# Substitutions in a nanobody against a Deinococcus PqqD family protein

Target, the PqqD family protein: MWEAHPEVLVTDLGDELVLMHTGSSQMFQLNGSGRVVWQALPATTRQIASTLTGAFEVEDSQAERDADTLLADLEAKNLIQRR

Starting nanobody: QVQLVESGGGLVQAGGSLRLSCAASGLTSDRVIMAWFRRAPGKEREFVAAIIWSVGVTYYADSVKGRFTISRDHAKNTVSLQMNSLRPEDTAVYYCAALLLNKRPLVPVNDNMDYWGQGTRVTVSA

Predicted starting complex, target first:
């Protein structure tokens, strides 16, 4: 189960998010599918893949790969953590 | 063509104040993050402050929080950095930068700025 890191500040621009990790002063832009993934938190990888399939024209297996890739990237940047 | 031109740098004593300005031209969208970075001699460039142009939300590095204020002027297409309570460690070349929004699903902003100014030098004497 993934959740947003508690030190991340979020600014929602409607179709994009700007995130700032206050501990590191690093900022990130999330657009399109990245925003959809973030707003589904807290969630499992499977729930996130299901959300992507529901929101975009993508096959189930591709949505799972895309979710895995994005979640790994978000975790590496300390923007999400395991619950 | 996007151009960012900084001004307002100079020499100031510790405890003093200085106001930097960045004139932006050629931006065709308000979907942009404007930011200030700085590079001290012999050090890596570091983030100072940012503002989301459309909504005015601001972000600051911990080292400047409470002392520096970033602001925008829609009419003049400028971004300013008010620097108060300056310290010798604030000595650096300060750069204005811009990132156009709406790219990949995840973009690290601090490392992916689309446009940079030439910089303005700030020296804070003890």
């Amino acid at each position: 189960m993934w959740e947003a890191h508690p030190e991340v500040l979020v600014t929602d621009l409607g179709d994009e998010l700007v995130l700032m990790h206050t501990g590191s002063s690093q900022m990130f832009q999330l657009n399109g599918s990245g925003r959809v993934v973030w707003q589904a938190l807290p969630a499992t990888t499977r729930q996130i893949a299901s959300t992507l399939t529901g929101a975009f024209e993508v096959e189930d297996s591709q949505a799972e790969r895309d979710a895995d890739t994005l979640l790994a990237d978000l975790e590496a940047k300390n923007l999400i953590q395991r619950r | 063509q996007v151009q960012l031109v900084e001004s307002g740098g100079g020499l100031v004593q510790a405890g003093g104040s200085l106001r930097l300005s960045c004139a932006a031209s050629g931006l065709t969208s308000d979907r942009v993050i404007m930011a200030w970075f700085r590079r001290a001699p012999g050090k890596e460039r570091e983030f100072v402050a940012a503002i989301i142009w459309s909504v005015g939300v601001t972000y600051y590095a911990d080292s400047v929080k409470g002392r520096f204020t970033i602001s925008r002027d829609h009419a003049k297409n400028t971004v300013s950095l008010q620097m108060n309570s300056l310290r010798p460690e604030d000595t650096a070349v300060y750069y204005c930068a811009a990132l156009l929004l709406n790219k990949r699903p995840l973009v690290p902003v601090n490392d992916n700025m689309d446009y940079w100014g030439q910089g303005t030098r700030v020296t804070v004497s003890a």

The site spanned target strands and a neighboring helix. The nanobody's CDR3 paired its backbone with target Met27, Gln29 and Asn31, while CDR2 covered target Thr11, Leu13, Val18 and Met20. Numbering is sequential along each chain and follows no antibody scheme.

All structures and outcomes came from computational predictions of the interface, not from measurements. Each variant was compared with its parent, the best design at that point.

## Valine in place of Leu106

Leu106 of CDR3 lay between target strand residues Phe28 and Leu30 and helix residues Leu70, Asp73, Leu74 and Lys77. With valine in place, the binder was predicted to match the parent, which was retained. Valine reached only target Leu30, Leu74 and Lys77, suggesting that partly filling this pocket sufficed.

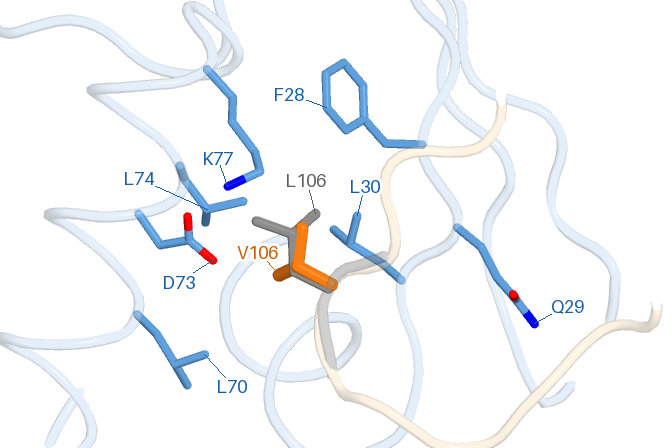
Valine (orange) in place of Leu106 (gray), with target residues in blue, including Phe28, Leu30, Leu74 and Lys77. Each close-up shows one of several predicted models, with close polar atoms joined by dashes; a bond that most other predictions lack is treated as absent in the text.

## Methionine in place of Tyr59

Tyr59 of CDR2 hydrogen-bonded to target Thr11 and touched Val18, Met20 and Met27. On taking methionine, the binder was expected to preserve its engagement, and the parent stayed. Methionine lay against target Met20, Ser25, Gln26 and Met27, where new packing may have offset the lost hydrogen bond.

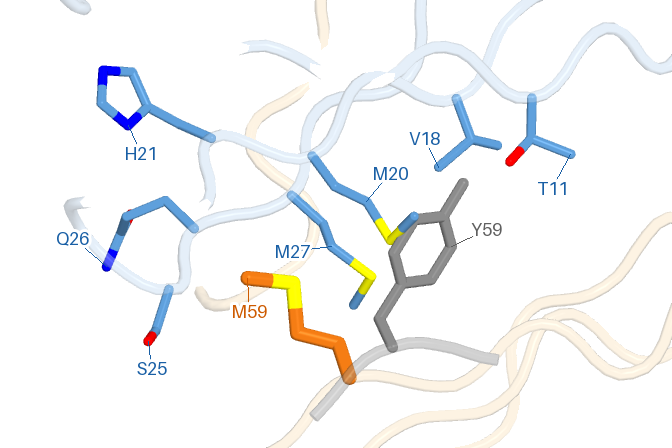
Methionine in place of Tyr59, with target Thr11, Met20, Ser25 and Met27.

## Aspartate in place of Lys103

Lys103 of CDR3 hydrogen-bonded through its backbone to target Asn31. Swapped into the parent, aspartate boosted predicted binding and was carried forward. It made the same backbone bond, so the contacts did not explain why reversing the charge helped.

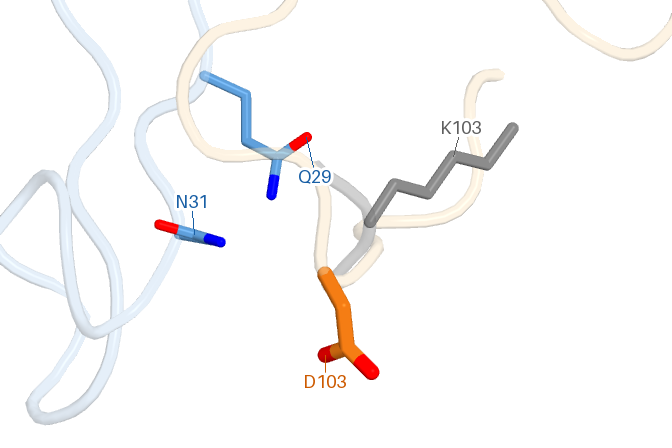
Aspartate in place of Lys103, with target Gln29 and Asn31.

## Asparagine in place of Pro108

Pro108 of CDR3 rested against target Phe28 and Lys77. The asparagine variant was modelled as a stronger binder and became the parent. It left target Lys77, stayed against Phe28 and hydrogen-bonded to Gln26. That bond, impossible for a proline side chain, probably contributed.

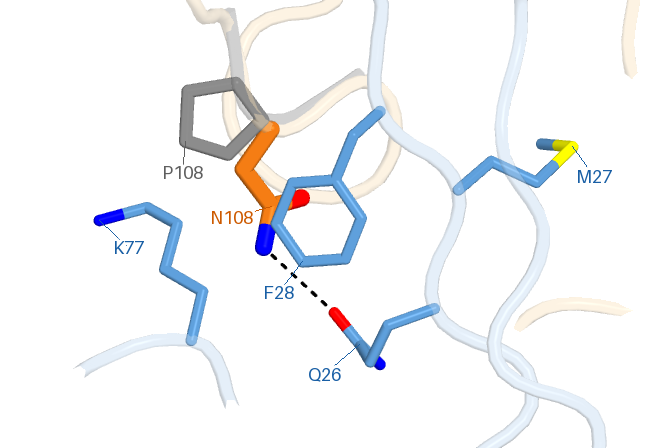
Asparagine in place of Pro108, with target Gln26, Phe28 and Lys77.

## Glycine in place of Pro105

Pro105 of CDR3 shared a backbone-to-backbone hydrogen bond with target Asn31. With glycine in place, the modelled binder appeared to equal the parent, and proline stayed. The bond survived, apparently without needing the rigid ring.

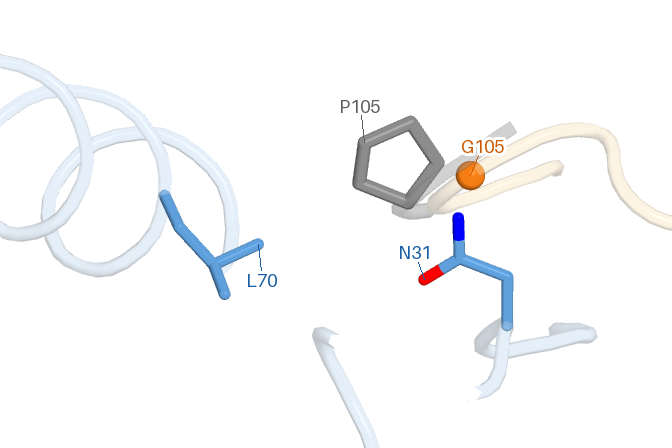
Glycine in place of Pro105, with target Asn31 and Leu70.

## Glutamine in place of Asn110

Asn110 of CDR3 hydrogen-bonded to the target backbone at Ser25 and Met27 and touched Gln26. When the binder took on glutamine, its predicted engagement was enhanced, and the substitution was kept. Glutamine held those contacts and also leaned against target Met27. Its extra methylene likely added packing while leaving the amide within bonding reach.

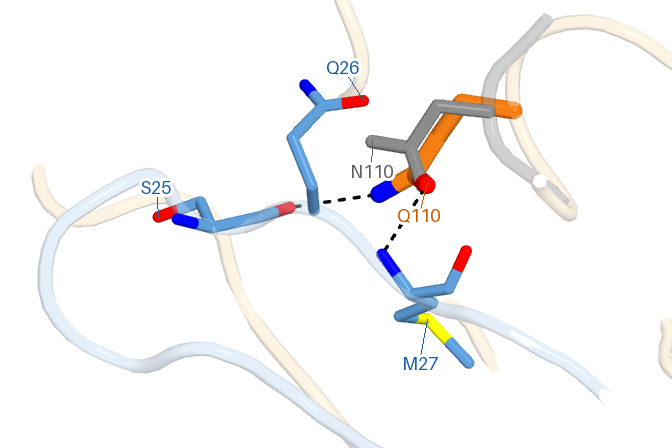
Glutamine in place of Asn110, with target Ser25, Gln26 and Met27.

## Valine in place of Leu106, revisited

In this parent, Leu106 touched target Phe28, Leu30, Asp73, Leu74 and Lys77. Swapping in valine did not appreciably alter computed binding, and leucine remained. This time valine reached all those target residues plus Leu70. Its contacts differed between backgrounds, yet the smaller hydrophobe seemed adequate in both.

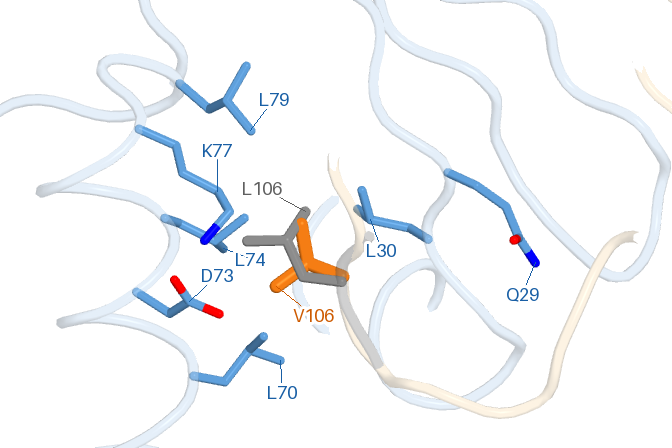
Valine in place of Leu106, with target Leu30, Leu70, Leu74 and Lys77.

## Histidine in place of Ile52

Ile52 of CDR2 sat against target Thr11, Leu13 and Val18. The histidine variant was predicted to be a far weaker binder and was dropped. Histidine touched only target Leu13, and binder Ile33 also lost target Val18. A flat, polar ring probably fitted this largely aliphatic patch poorly.

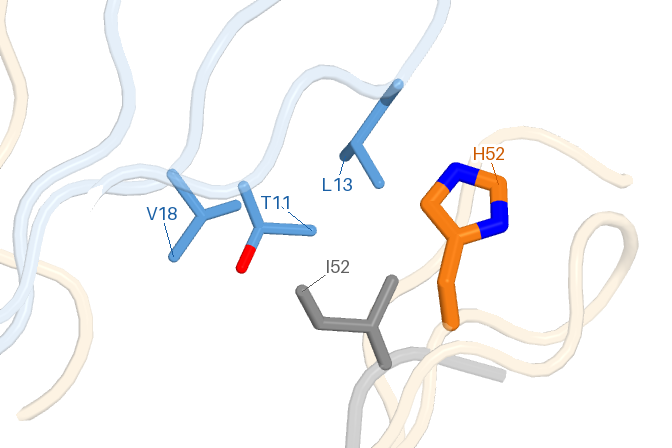
Histidine in place of Ile52, with target Thr11, Leu13 and Val18.

## Aspartate in place of Tyr59

Binder Tyr59 still bonded to target Thr11 and covered Val18, Met20 and Met27. With aspartate in place, the binder was computed to be about level with the parent, so tyrosine stayed. Aspartate touched target Met20, Ser25 and Met27. Binder Phe47 and Ala50 lost target Met27, but binder Ile52 gained it and the backbone of binder Tyr60 bonded to target Ser25, perhaps in compensation.

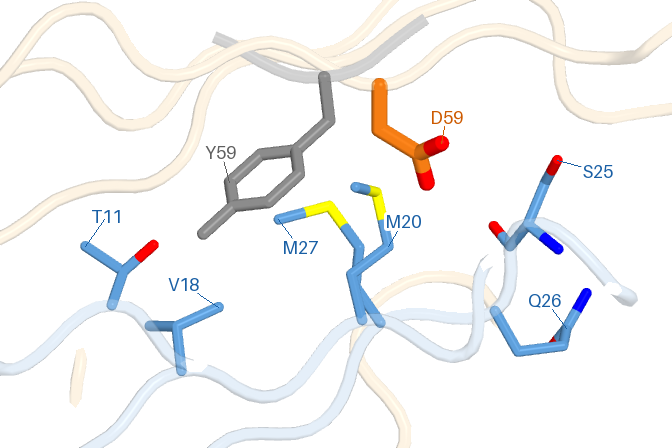
Aspartate in place of Tyr59, with target Thr11, Met20, Ser25 and Met27.

## Threonine in place of Leu101

Leu101 of CDR3 contacted target Glu16 and Gln29. Taking on threonine was expected to impair engagement, and leucine was retained. Threonine hydrogen-bonded to target Glu16 but no longer reached Gln29. The new polar contact apparently did not repay the loss of leucine's longer nonpolar surface.

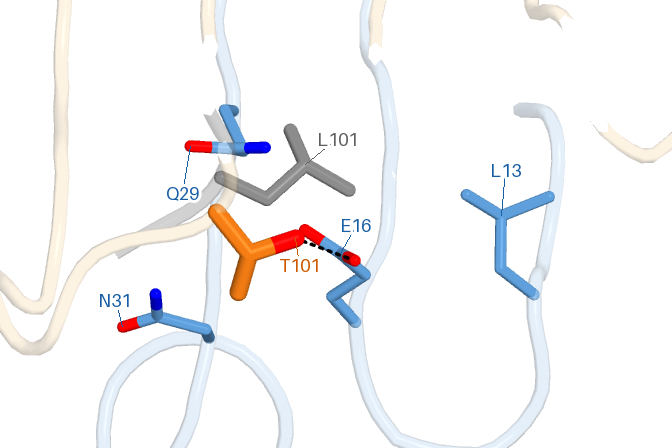
Threonine in place of Leu101, with target Glu16 and Gln29.

## Tyrosine in place of Ile52

Binder Ile52 occupied the patch formed by target Thr11, Leu13 and Val18. Swapped into the parent, tyrosine sharply impaired predicted binding and was discarded. It met target Leu13 and Glu16, while binder Ile33 lost target Val18 and binder Val55 lost target Leu13. As with histidine, a ring seemed to miss the patch and disturb its neighbors.

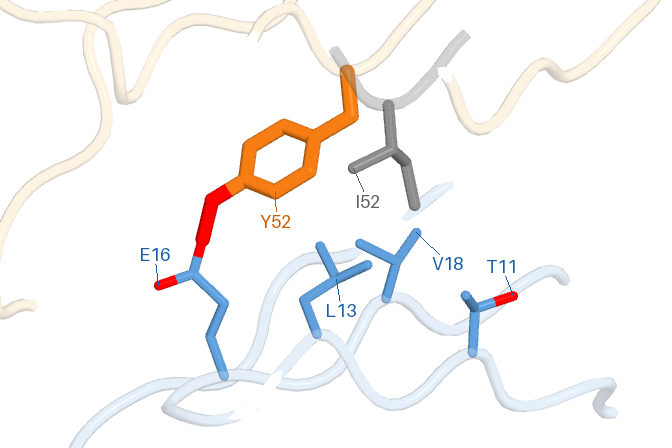
Tyrosine in place of Ile52, with target Thr11, Leu13, Glu16 and Val18.

## Threonine in place of Pro105

Binder Pro105 engaged only the backbone of target Asn31. The threonine variant was modelled as an equally effective binder and was not adopted. It kept the backbone bond and added packing against target Asn31 and Leu70, which seemed to count for little.

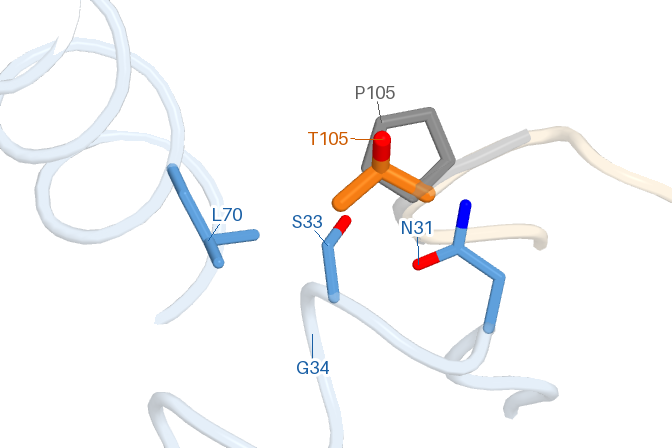
Threonine in place of Pro105, with target Asn31 and Leu70.

## Phenylalanine in place of Leu99

Leu99 of CDR3 had no consistent contact with the target. With phenylalanine in place, the variant was predicted to outbind the parent and replaced it. The ring reached target Gln29, which also gained hydrogen bonds from the binder's Asn102 side chain and Arg104 backbone. Binder Ile33 picked up target Met27. The larger side chain may have filled a gap and settled the loop around Gln29.

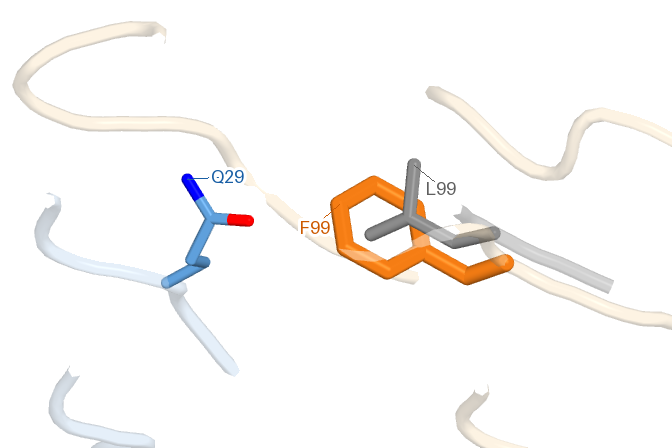
Phenylalanine in place of Leu99, with target Gln29.

## Alanine in place of Pro105

Binder Pro105 still paired with the backbone of target Asn31. When the binder took on alanine, its computed engagement was preserved, and the parent stood. The bond persisted, again suggesting that the main chain mattered most here, although binder Leu106 lost touch with target Leu70.

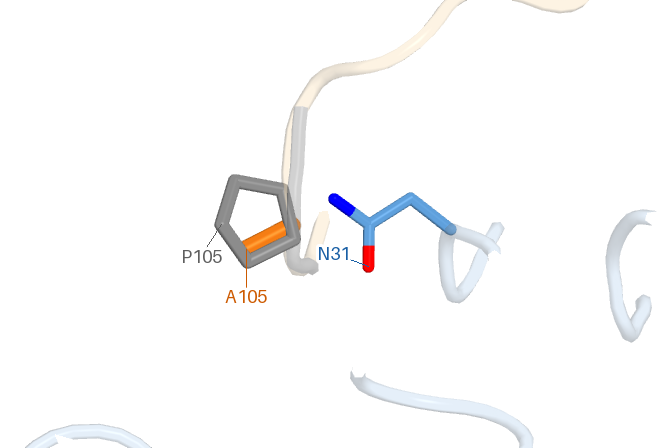
Alanine in place of Pro105, with target Asn31.

## Tyrosine in place of Phe99

Binder Phe99 lay against target Gln29. Swapped into the parent, tyrosine left predicted binding essentially unchanged, so phenylalanine stayed. Tyrosine kept the packing and hydrogen-bonded to target Gln29, but the binder's Asn102 side chain and Arg104 backbone lost their bonds to it, plausibly an even trade.

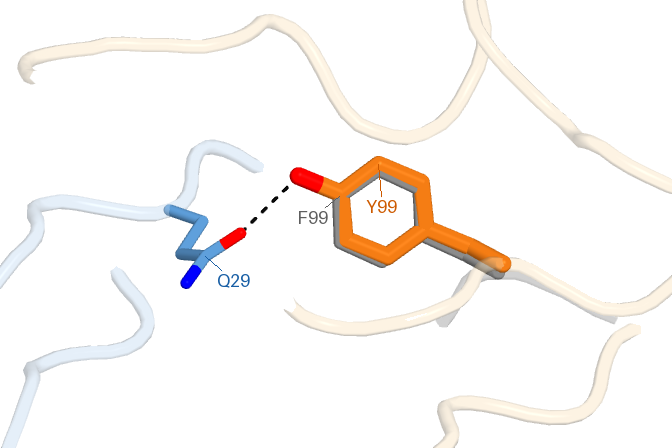
Tyrosine in place of Phe99, with target Gln29.

## Tyrosine in place of Leu106

Binder Leu106 nestled among target Phe28, Leu30, Leu70, Asp73, Leu74 and Lys77. The tyrosine variant was computed to bind about as well as the parent and was not kept. The ring contacted all of these except Lys77, suggesting that the pocket accepted larger side chains as well as smaller ones.

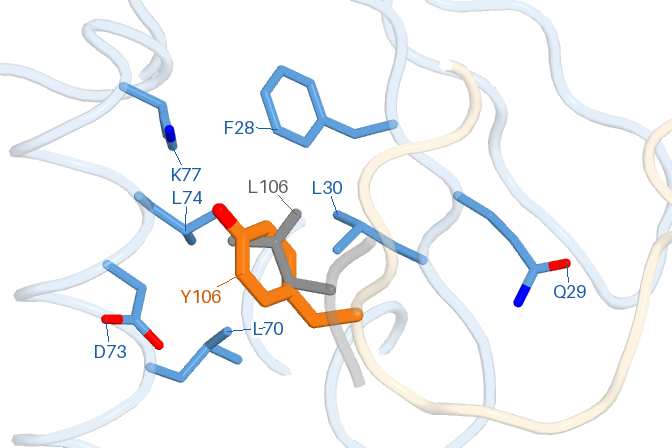
Tyrosine in place of Leu106, with target Phe28, Leu30, Leu70 and Leu74.

## Threonine in place of Arg104

Arg104 of CDR3 hydrogen-bonded through its backbone to target Gln29. With threonine in place, the modelled binder appeared to match the parent, and arginine remained. Threonine made the same bond, so the long, charged side chain was probably dispensable.

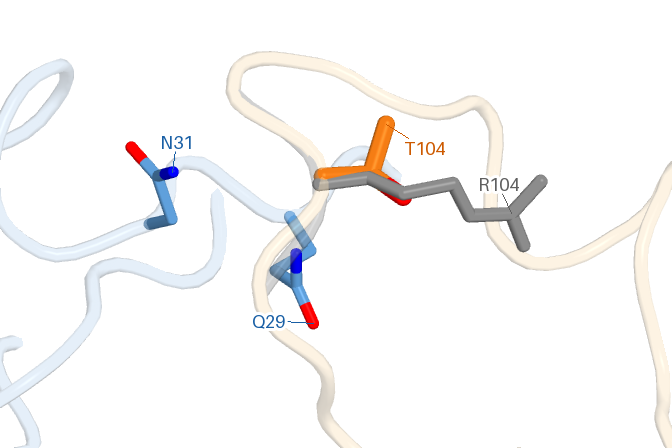
Threonine in place of Arg104, with target Gln29 and Asn31.

## The final design

Best sequence overall: QVQLVESGGGLVQAGGSLRLSCAASGLTSDRVIMAWFRRAPGKEREFVAAIIWSVGVTYYADSVKGRFTISRDHAKNTVSLQMNSLRPEDTAVYYCAAFLLNDRPLVNVQDNMDYWGQGTRVTVSA

This design carried phenylalanine in place of Leu99, aspartate in place of Lys103, asparagine in place of Pro108 and glutamine in place of Asn110, all in CDR3. It was predicted to bind far better than the starting nanobody, and its interface was modelled with confidence.

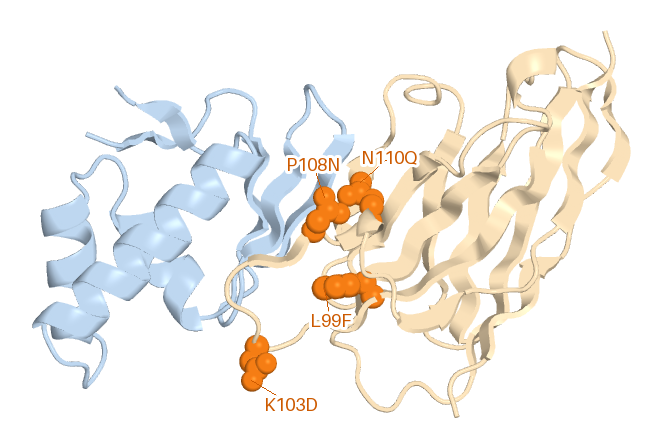
The final complex, with the target pale blue, the binder pale orange and the side chains that differ from the start as orange spheres.

## What this target wants from a binder

The predictions favored a CDR3 that paired its backbone, at binder positions 105, 107 and 109, with target Asn31, Gln29 and Met27. Around that pairing, they preferred an aromatic ring at binder position 99 and leucine over threonine at 101, both against target Gln29. They also favored asparagine at binder position 108 and glutamine at 110, whose amides bonded to target Gln26 and the adjacent backbone. Aspartate was preferred to lysine at binder position 103, for reasons the contacts did not reveal.

Other binder positions were permissive. Leucine, valine and tyrosine served alike in the pocket around position 106, and the substitutions tried at 59, 104 and 105 made little predicted difference.

In CDR2, the predictions favored keeping the branched, aliphatic Ile52 against target Thr11, Leu13 and Val18. Rings at that position were the clearest thing to avoid, since histidine and tyrosine each brought a large loss in predicted binding.